# Varying an antibody Fv against 5-carboxymethyl-2-hydroxymuconate Delta-isomerase

The surface this antibody covers on its target, the 5-carboxymethyl-2-hydroxymuconate Delta-isomerase of Motilimonas, is almost entirely helical. A long helical stretch presents aromatic and aliphatic side chains among charged and polar ones, and a shorter stretch with an adjoining loop completes the site.

Target sequence: MPHLVLDFSEDLASTHDIPALLNAIHNTARDTGLFTPSAIKSRAKPYPFYRIGDMNESAKFLHLTVFLLKGRTDKEKYQFSQLMCRTLSELIDIPGSISVDVRDLDEEVYSKRLP

Starting Fv sequences: VH: QVQLQESGPGLVKPSETLSLTCTVSGGSISNRFDYWGWIRQPPGKGLEWIGSIYYSGITDYNPSLKSRVTISVDTSKNQFSLKMNSMTAADTAVYYCARENRYPGIIPGILSDDDLFYWGQGTLVTVSS VL: QSALTQPPSVSGAPGQRVAISCTGSSANIGDLVDVHWYQQLPRTAPKLLIYGDDKRPSGVPDRFSGSQSGTSASLVITGLQPEDEADYFCQSEEEGKFITVFGTGTKVTVL

Here is the predicted structure of the unmutated complex.
Amino acid sequence: MPHLVLDFSEDLASTHDIPALLNAIHNTARDTGLFTPSAIKSRAKPYPFYRIGDMNESAKFLHLTVFLLKGRTDKEKYQFSQLMCRTLSELIDIPGSISVDVRDLDEEVYSKRLP
Amino acid sequence: QVQLQESGPGLVKPSETLSLTCTVSGGSISNRFDYWGWIRQPPGKGLEWIGSIYYSGITDYNPSLKSRVTISVDTSKNQFSLKMNSMTAADTAVYYCARENRYPGIIPGILSDDDLFYWGQGTLVTVSS
Amino acid sequence: QSALTQPPSVSGAPGQRVAISCTGSSANIGDLVDVHWYQQLPRTAPKLLIYGDDKRPSGVPDRFSGSQSGTSASLVITGLQPEDEADYFCQSEEEGKFITVFGTGTKVTVL
């Protein structure tokens, strides 16, 4: 059930292959073996308006949010965020920000559902 | 099994550049989950990490050595290399190449435990005139 | 770049228990970063002994165990044997920086 949500500076799409980047993070998640392959869902959303601290207009951002069900340790989630951050950094070099966040889904919403 | 073998000169003159190569066999250097590192150990002393390289060419360096170190990879030869400039007597050490898995908690069943962190035999590099 | 602090030496008689501490800052031993341990026999390369704080590779005897709490990690050897006389190093990383950090090393002497 992981959701891989890539937020990005819209103008990156004119200089980079965003679908290829999305496939790279999706396939990296699949290749870890942590998830049933059919359960991984990935999407990207452009932001036409953004600001990166006090940097000028040449600064760009990529931010990946990983949503997964509760049950992984903080160390596992941290290692996953590092792997994803490396995967993004390998394919794209931008002035600005590349970041990854891993969040637990509220299991109280899913705990009523039998597997 | 993945095996690593260091090669290069055992003697380097002061101020010259050290050049070492690590050959990887029994497995591919082009692995998304592995890092390829250089570590050194002065005689009778502890271990110092020099840096690591990802197969795509992204490098991470020990900040205290970064100004004079270059690590590179040649995936077609299944090799990675270390260059260290301006060698001094203080750089005399055994130099190890190593496979580093930085994700041991998230990649179950891809690697055996024996392959997780694996060192070459090491090569002594002496800096002497 | 900080080293992780280990005692320079520990000793024990055959059959006894010894423990080796590995202490760092919250940036290199803590809630997010794994600690690994290596055994280095005289004139040999280091060999992985413990990974992921507490996991043993195949072929490592169960008398070796690891743990981590707070900014400290520990390697414990029970049933100490003469062949355990070696140097032991912990390893972690600086959180968020992809930088590997080794401990200062501990010589284990079997009395």

Binder residues are marked HC for the heavy chain or LC for the light chain, and numbering runs sequentially along each chain instead of following an antibody scheme. Every structure and effect described here is computed, and none has been confirmed by experiment.

In the starting complex, CDR-H3 lies at the center of the site, with HC I106 against target L34, E76, Q79, F80 and L83. CDR-H1 reaches the shorter helix, CDR-H2 covers target R86 and E90, and the light chain gathers around target K75 and Y78. Each variant is made from and compared with the working design, the best sequence so far, which at first is the starting Fv.

## HC P108L

Put simply, HC P108L leaves the binder predicted to hold the target about as tightly as before. The proline, in CDR-H3, only grazes target T32, and the leucine finds no consistent partner. A hydrogen bond appears elsewhere, between HC Y54 and target E90, but brings no evident advantage. The proline stays.

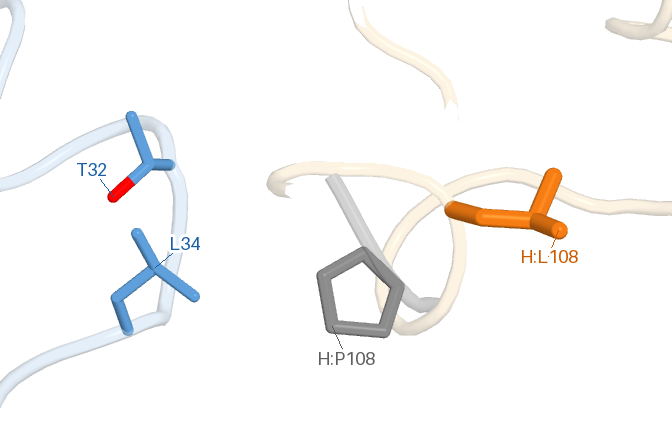
HC P108L is shown with the old side chain in gray, the new one in orange, and target T32 and L34 in blue. Throughout, dashed lines are the polar contacts of just the one model drawn; the text follows the consensus of the predictions, so the two can differ.

## LC V33E

The substitution LC V33E seems not to matter for predicted binding. This CDR-L1 residue forms a hydrogen bond to target K75 through its backbone, which glutamate can do as well as valine. The new carboxylate makes no salt bridge with that lysine, and the substitution is set aside.

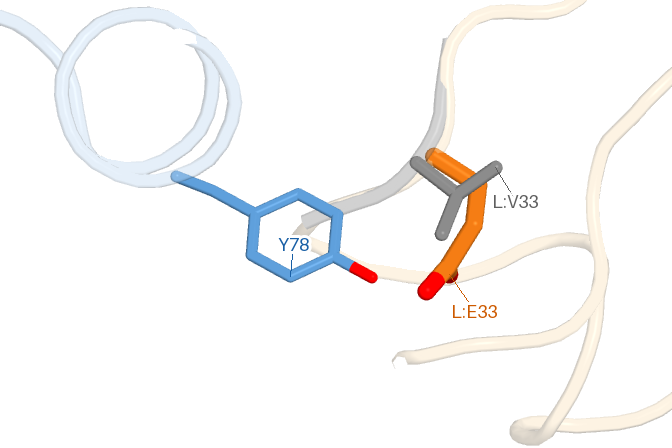
LC V33E is shown with target Y78.

## HC I107L

As for HC I107L, computed binding is essentially unaffected. Either isomer merely brushes target T32 from this CDR-H3 position. Moving a branch point can matter in a tight pocket, but probably counts for little at so loose a contact. The working design keeps isoleucine.

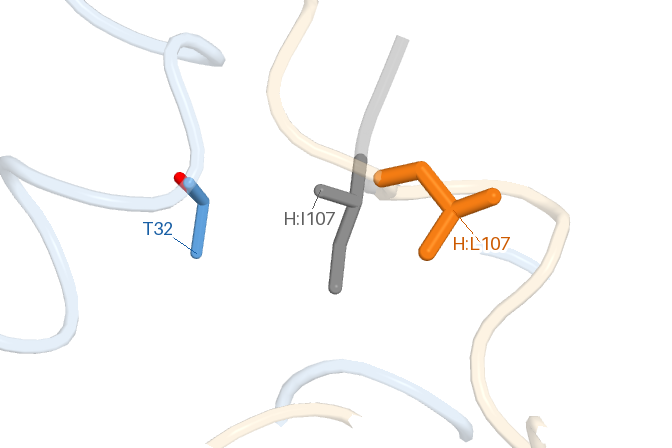
HC I107L is shown with target T32.

## LC E93Y

The complex with the LC E93Y variant is predicted to be about as tight as that with the working design. The glutamate, in CDR-L3, has marginal contact with target Y78 and Q82. Tyrosine could in principle pair with the target's aromatic ring, but it settles into no lasting contact and is not retained.

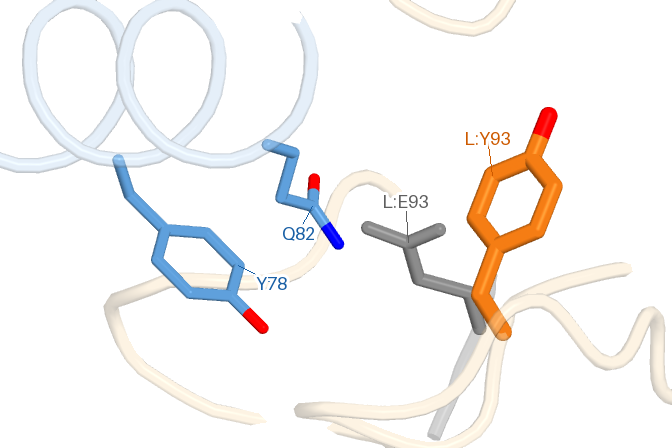
LC E93Y is shown with target Y78 and Q82.

## LC E95R

According to the model, LC E95R likely has little effect on binding. Both side chains rest against target Y78 from CDR-L3, despite their opposite charges.

Elsewhere, target R86 exchanges partners. It gains hydrogen bonds with HC Y103 and the backbone of HC R32, while losing its salt bridge with HC D60 and its packing with LC F98. These changes may offset one another, and arginine is not adopted.

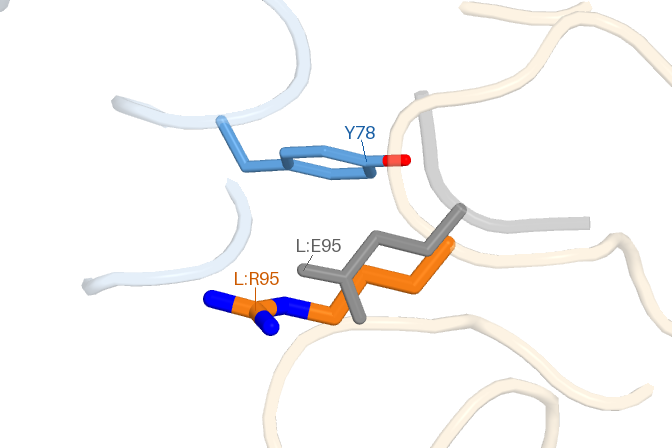
LC E95R is shown beside target Y78.

## LC V33L

When the binder is altered by LC V33L, its modelled grip stays much as it was. The backbone hydrogen bond to target K75 persists, and the longer leucine also reaches target Y78. Valine, glutamate and leucine all fare alike, which suggests that the side chain here contributes little. Valine remains.

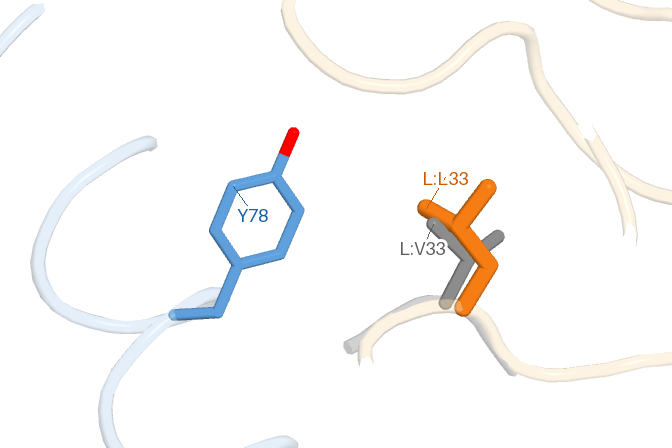
LC V33L is shown beside target Y78.

## HC R32K

In short, the binder is expected to stick about as well with HC R32K as without it. The arginine, in CDR-H1, forms a salt bridge with target D31, lies against target T28, and donates hydrogen bonds to that threonine and to the backbone of target N27.

Lysine lacks the broad guanidinium group and keeps only the salt bridge. The lost interactions therefore appear dispensable, although the charge itself goes untested. With nothing gained, arginine stays.

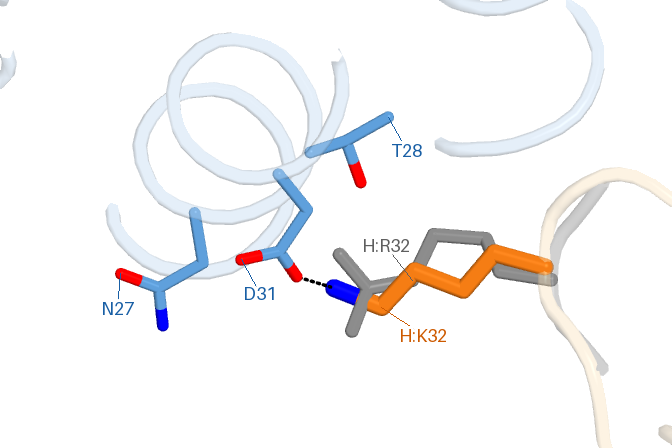
HC R32K is shown with target N27, T28 and D31.

## HC I58L

HC I58L appears to make no real difference to computed binding. In CDR-H2, isoleucine lies against target R86 and E90, whereas leucine meets target R86 and S89. HC F33 also loses touch with target T32. The site seems to accept either aliphatic shape, and the working design is unchanged.

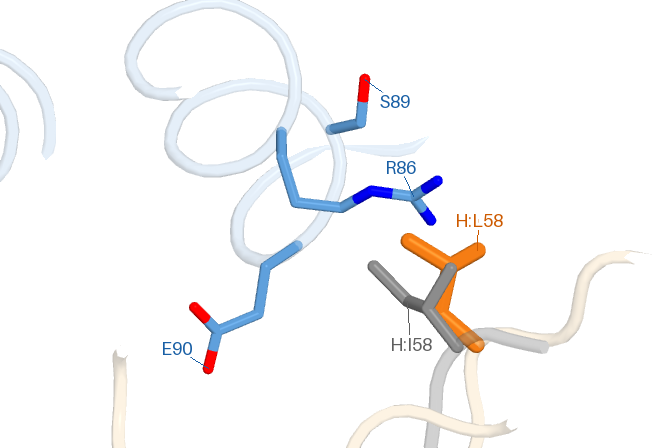
HC I58L is shown with target R86, S89 and E90.

## HC P108R

In the case of HC P108R, predicted binding holds roughly level. Where proline hardly reaches target T32, arginine forms a backbone-to-backbone hydrogen bond with it and nestles against target G33. It also brings a positive charge close to target R72, and that repulsion may cancel the benefit of the new contacts. Proline is again kept.

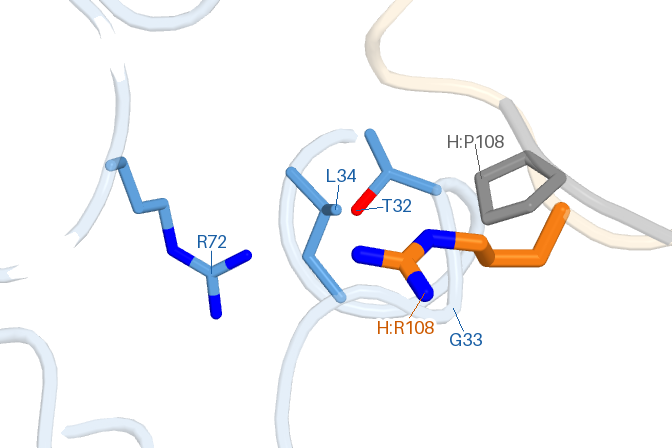
HC P108R is shown with target T32, G33, L34 and R72.

## HC G105E

The HC G105E variant is predicted to form a tighter complex than the working design does. Glycine at this CDR-H3 position offers just a backbone hydrogen bond to target Q79. Glutamate preserves that bond and adds packing against target K75, E76 and Q79.

A plausible explanation is that the side chain fills space that glycine leaves empty. Charge pairing is less convincing, since no salt bridge to target K75 appears and target E76 is itself acidic. HC G105E enters the working design.

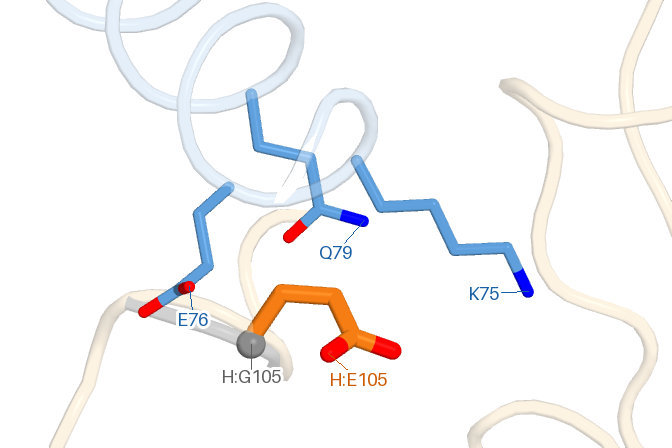
HC G105E is shown with target K75, E76 and Q79.

## LC L32S

From what the model says, LC L32S likely enhances binding. The leucine, in CDR-L1, contacts target D74 and Y78, while the smaller serine touches only the tyrosine. Nearby, LC E93 gains a hydrogen bond to target Y78, and LC D31 comes against target D74 despite their like charges. Across the interface, HC R32 loses its packing with target T28, as does HC F33 with target D31 and T32.

A smaller residue may let the light chain settle better around target Y78, but such mixed changes give no clear explanation. LC L32S is carried forward with HC G105E.

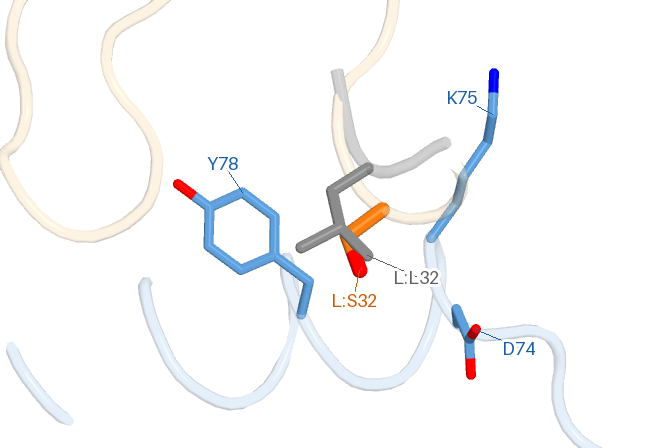
LC L32S is shown with target D74, K75 and Y78.

## HC E105F

Altering the binder by HC E105F loosens its predicted grip. Phenylalanine retains the backbone hydrogen bond to target Q79 and the packing with target K75 and Q79, but gives up the contact with target E76. New packing between LC V33 and target Y78 does not compensate.

Bulk alone thus seems insufficient here. A flexible, polar side chain probably suits these charged and polar neighbors better than a rigid, nonpolar ring. The working design keeps glutamate.

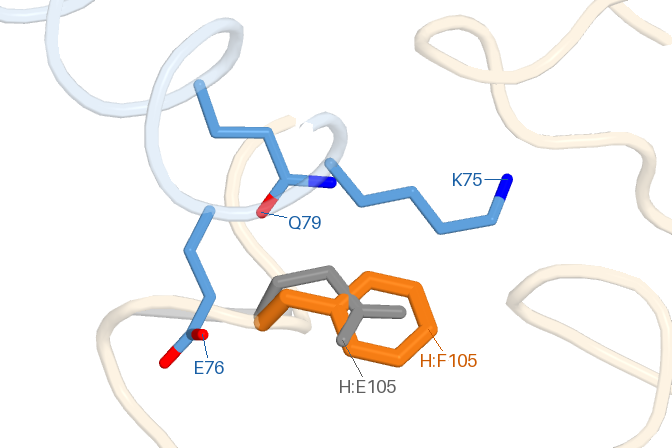
HC E105F is shown with target K75, E76 and Q79.

## LC E95K

Put simply, LC E95K is predicted to make the binder stick more tightly. Lysine lies against target Y78 just as glutamate does, so the contacts do not explain the gain.

A cation can interact favorably with an aromatic ring, yet arginine at this position made no appreciable difference. That variant lacked HC G105E and LC L32S, so the contrast could reflect either the side chain or its surroundings. LC E95K joins the working design.

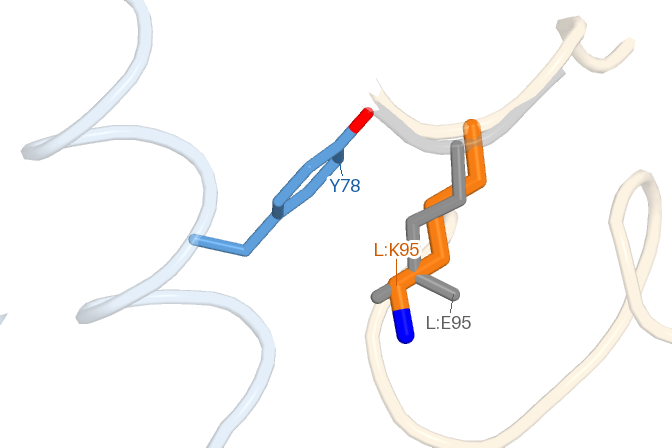
LC E95K is shown beside target Y78.

## HC Y54W

HC Y54W seems neither to help nor to hurt modelled binding. In the working design, this CDR-H2 tyrosine hydrogen-bonds to target R86 and lies against target R86 and E90. Tryptophan keeps only the packing with the arginine.

Target R86 also loses its packing with HC Y35 and HC I58 and its hydrogen bond with HC Y103, while LC V33 gains contact with target Y78. Why these losses cost so little is unclear from the contacts. Tyrosine stays.

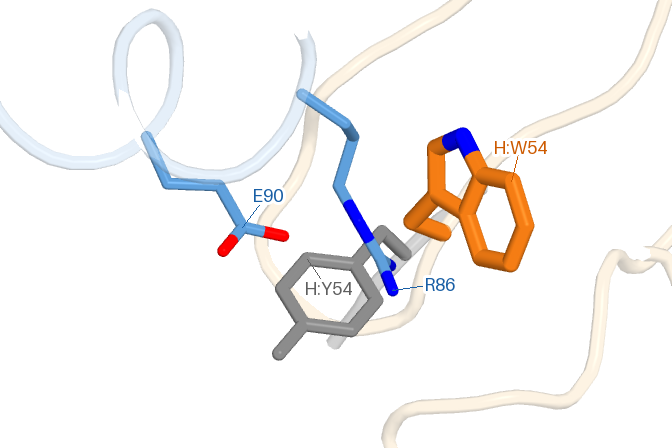
HC Y54W is shown with target R86 and E90.

## HC G105E + LC L32S + LC E95K

The best design overall combines HC G105E + LC L32S + LC E95K. It is predicted to bind far better than the starting Fv, although confidence in its modelled interface is only moderate.

Final Fv sequences: VH: QVQLQESGPGLVKPSETLSLTCTVSGGSISNRFDYWGWIRQPPGKGLEWIGSIYYSGITDYNPSLKSRVTISVDTSKNQFSLKMNSMTAADTAVYYCARENRYPEIIPGILSDDDLFYWGQGTLVTVSS VL: QSALTQPPSVSGAPGQRVAISCTGSSANIGDSVDVHWYQQLPRTAPKLLIYGDDKRPSGVPDRFSGSQSGTSASLVITGLQPEDEADYFCQSEEKGKFITVFGTGTKVTVL

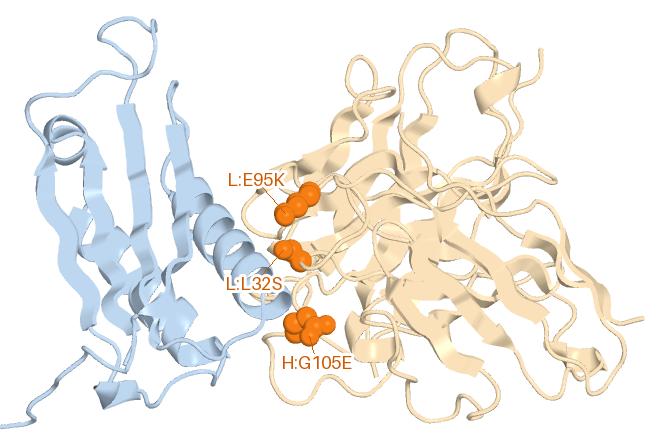
The whole final complex is shown with the target in pale blue, the binder in pale orange, and the side chains of HC G105E + LC L32S + LC E95K as orange spheres.

## What this target wants from a binder

The predicted interface centers on an aliphatic HC I106 against target L34, F80 and L83, with the aromatic HC F33 and HC Y103 also meeting target L83. The acidic LC D34 and LC D53 pair with target K75. None of these binder positions is varied here, so their importance is inferred from contacts alone. Around them, the predictions accept either arginine or lysine at HC 32 opposite target D31. Beside target R86, they accept tyrosine or tryptophan at HC 54 and isoleucine or leucine at HC 58.

The substitutions that improve predicted binding all face the helical segment from target D74 to Q79. There the predictions favor glutamate at HC 105, a small serine at LC 32 and, with those in place, lysine at LC 95 against target Y78. They argue against phenylalanine in place of the HC 105 glutamate and against the bulkier leucine at LC 32. They show no reward for the substitutions tried at LC 33, LC 93, HC 107 or HC 108, where the starting side chains make little contact with the target.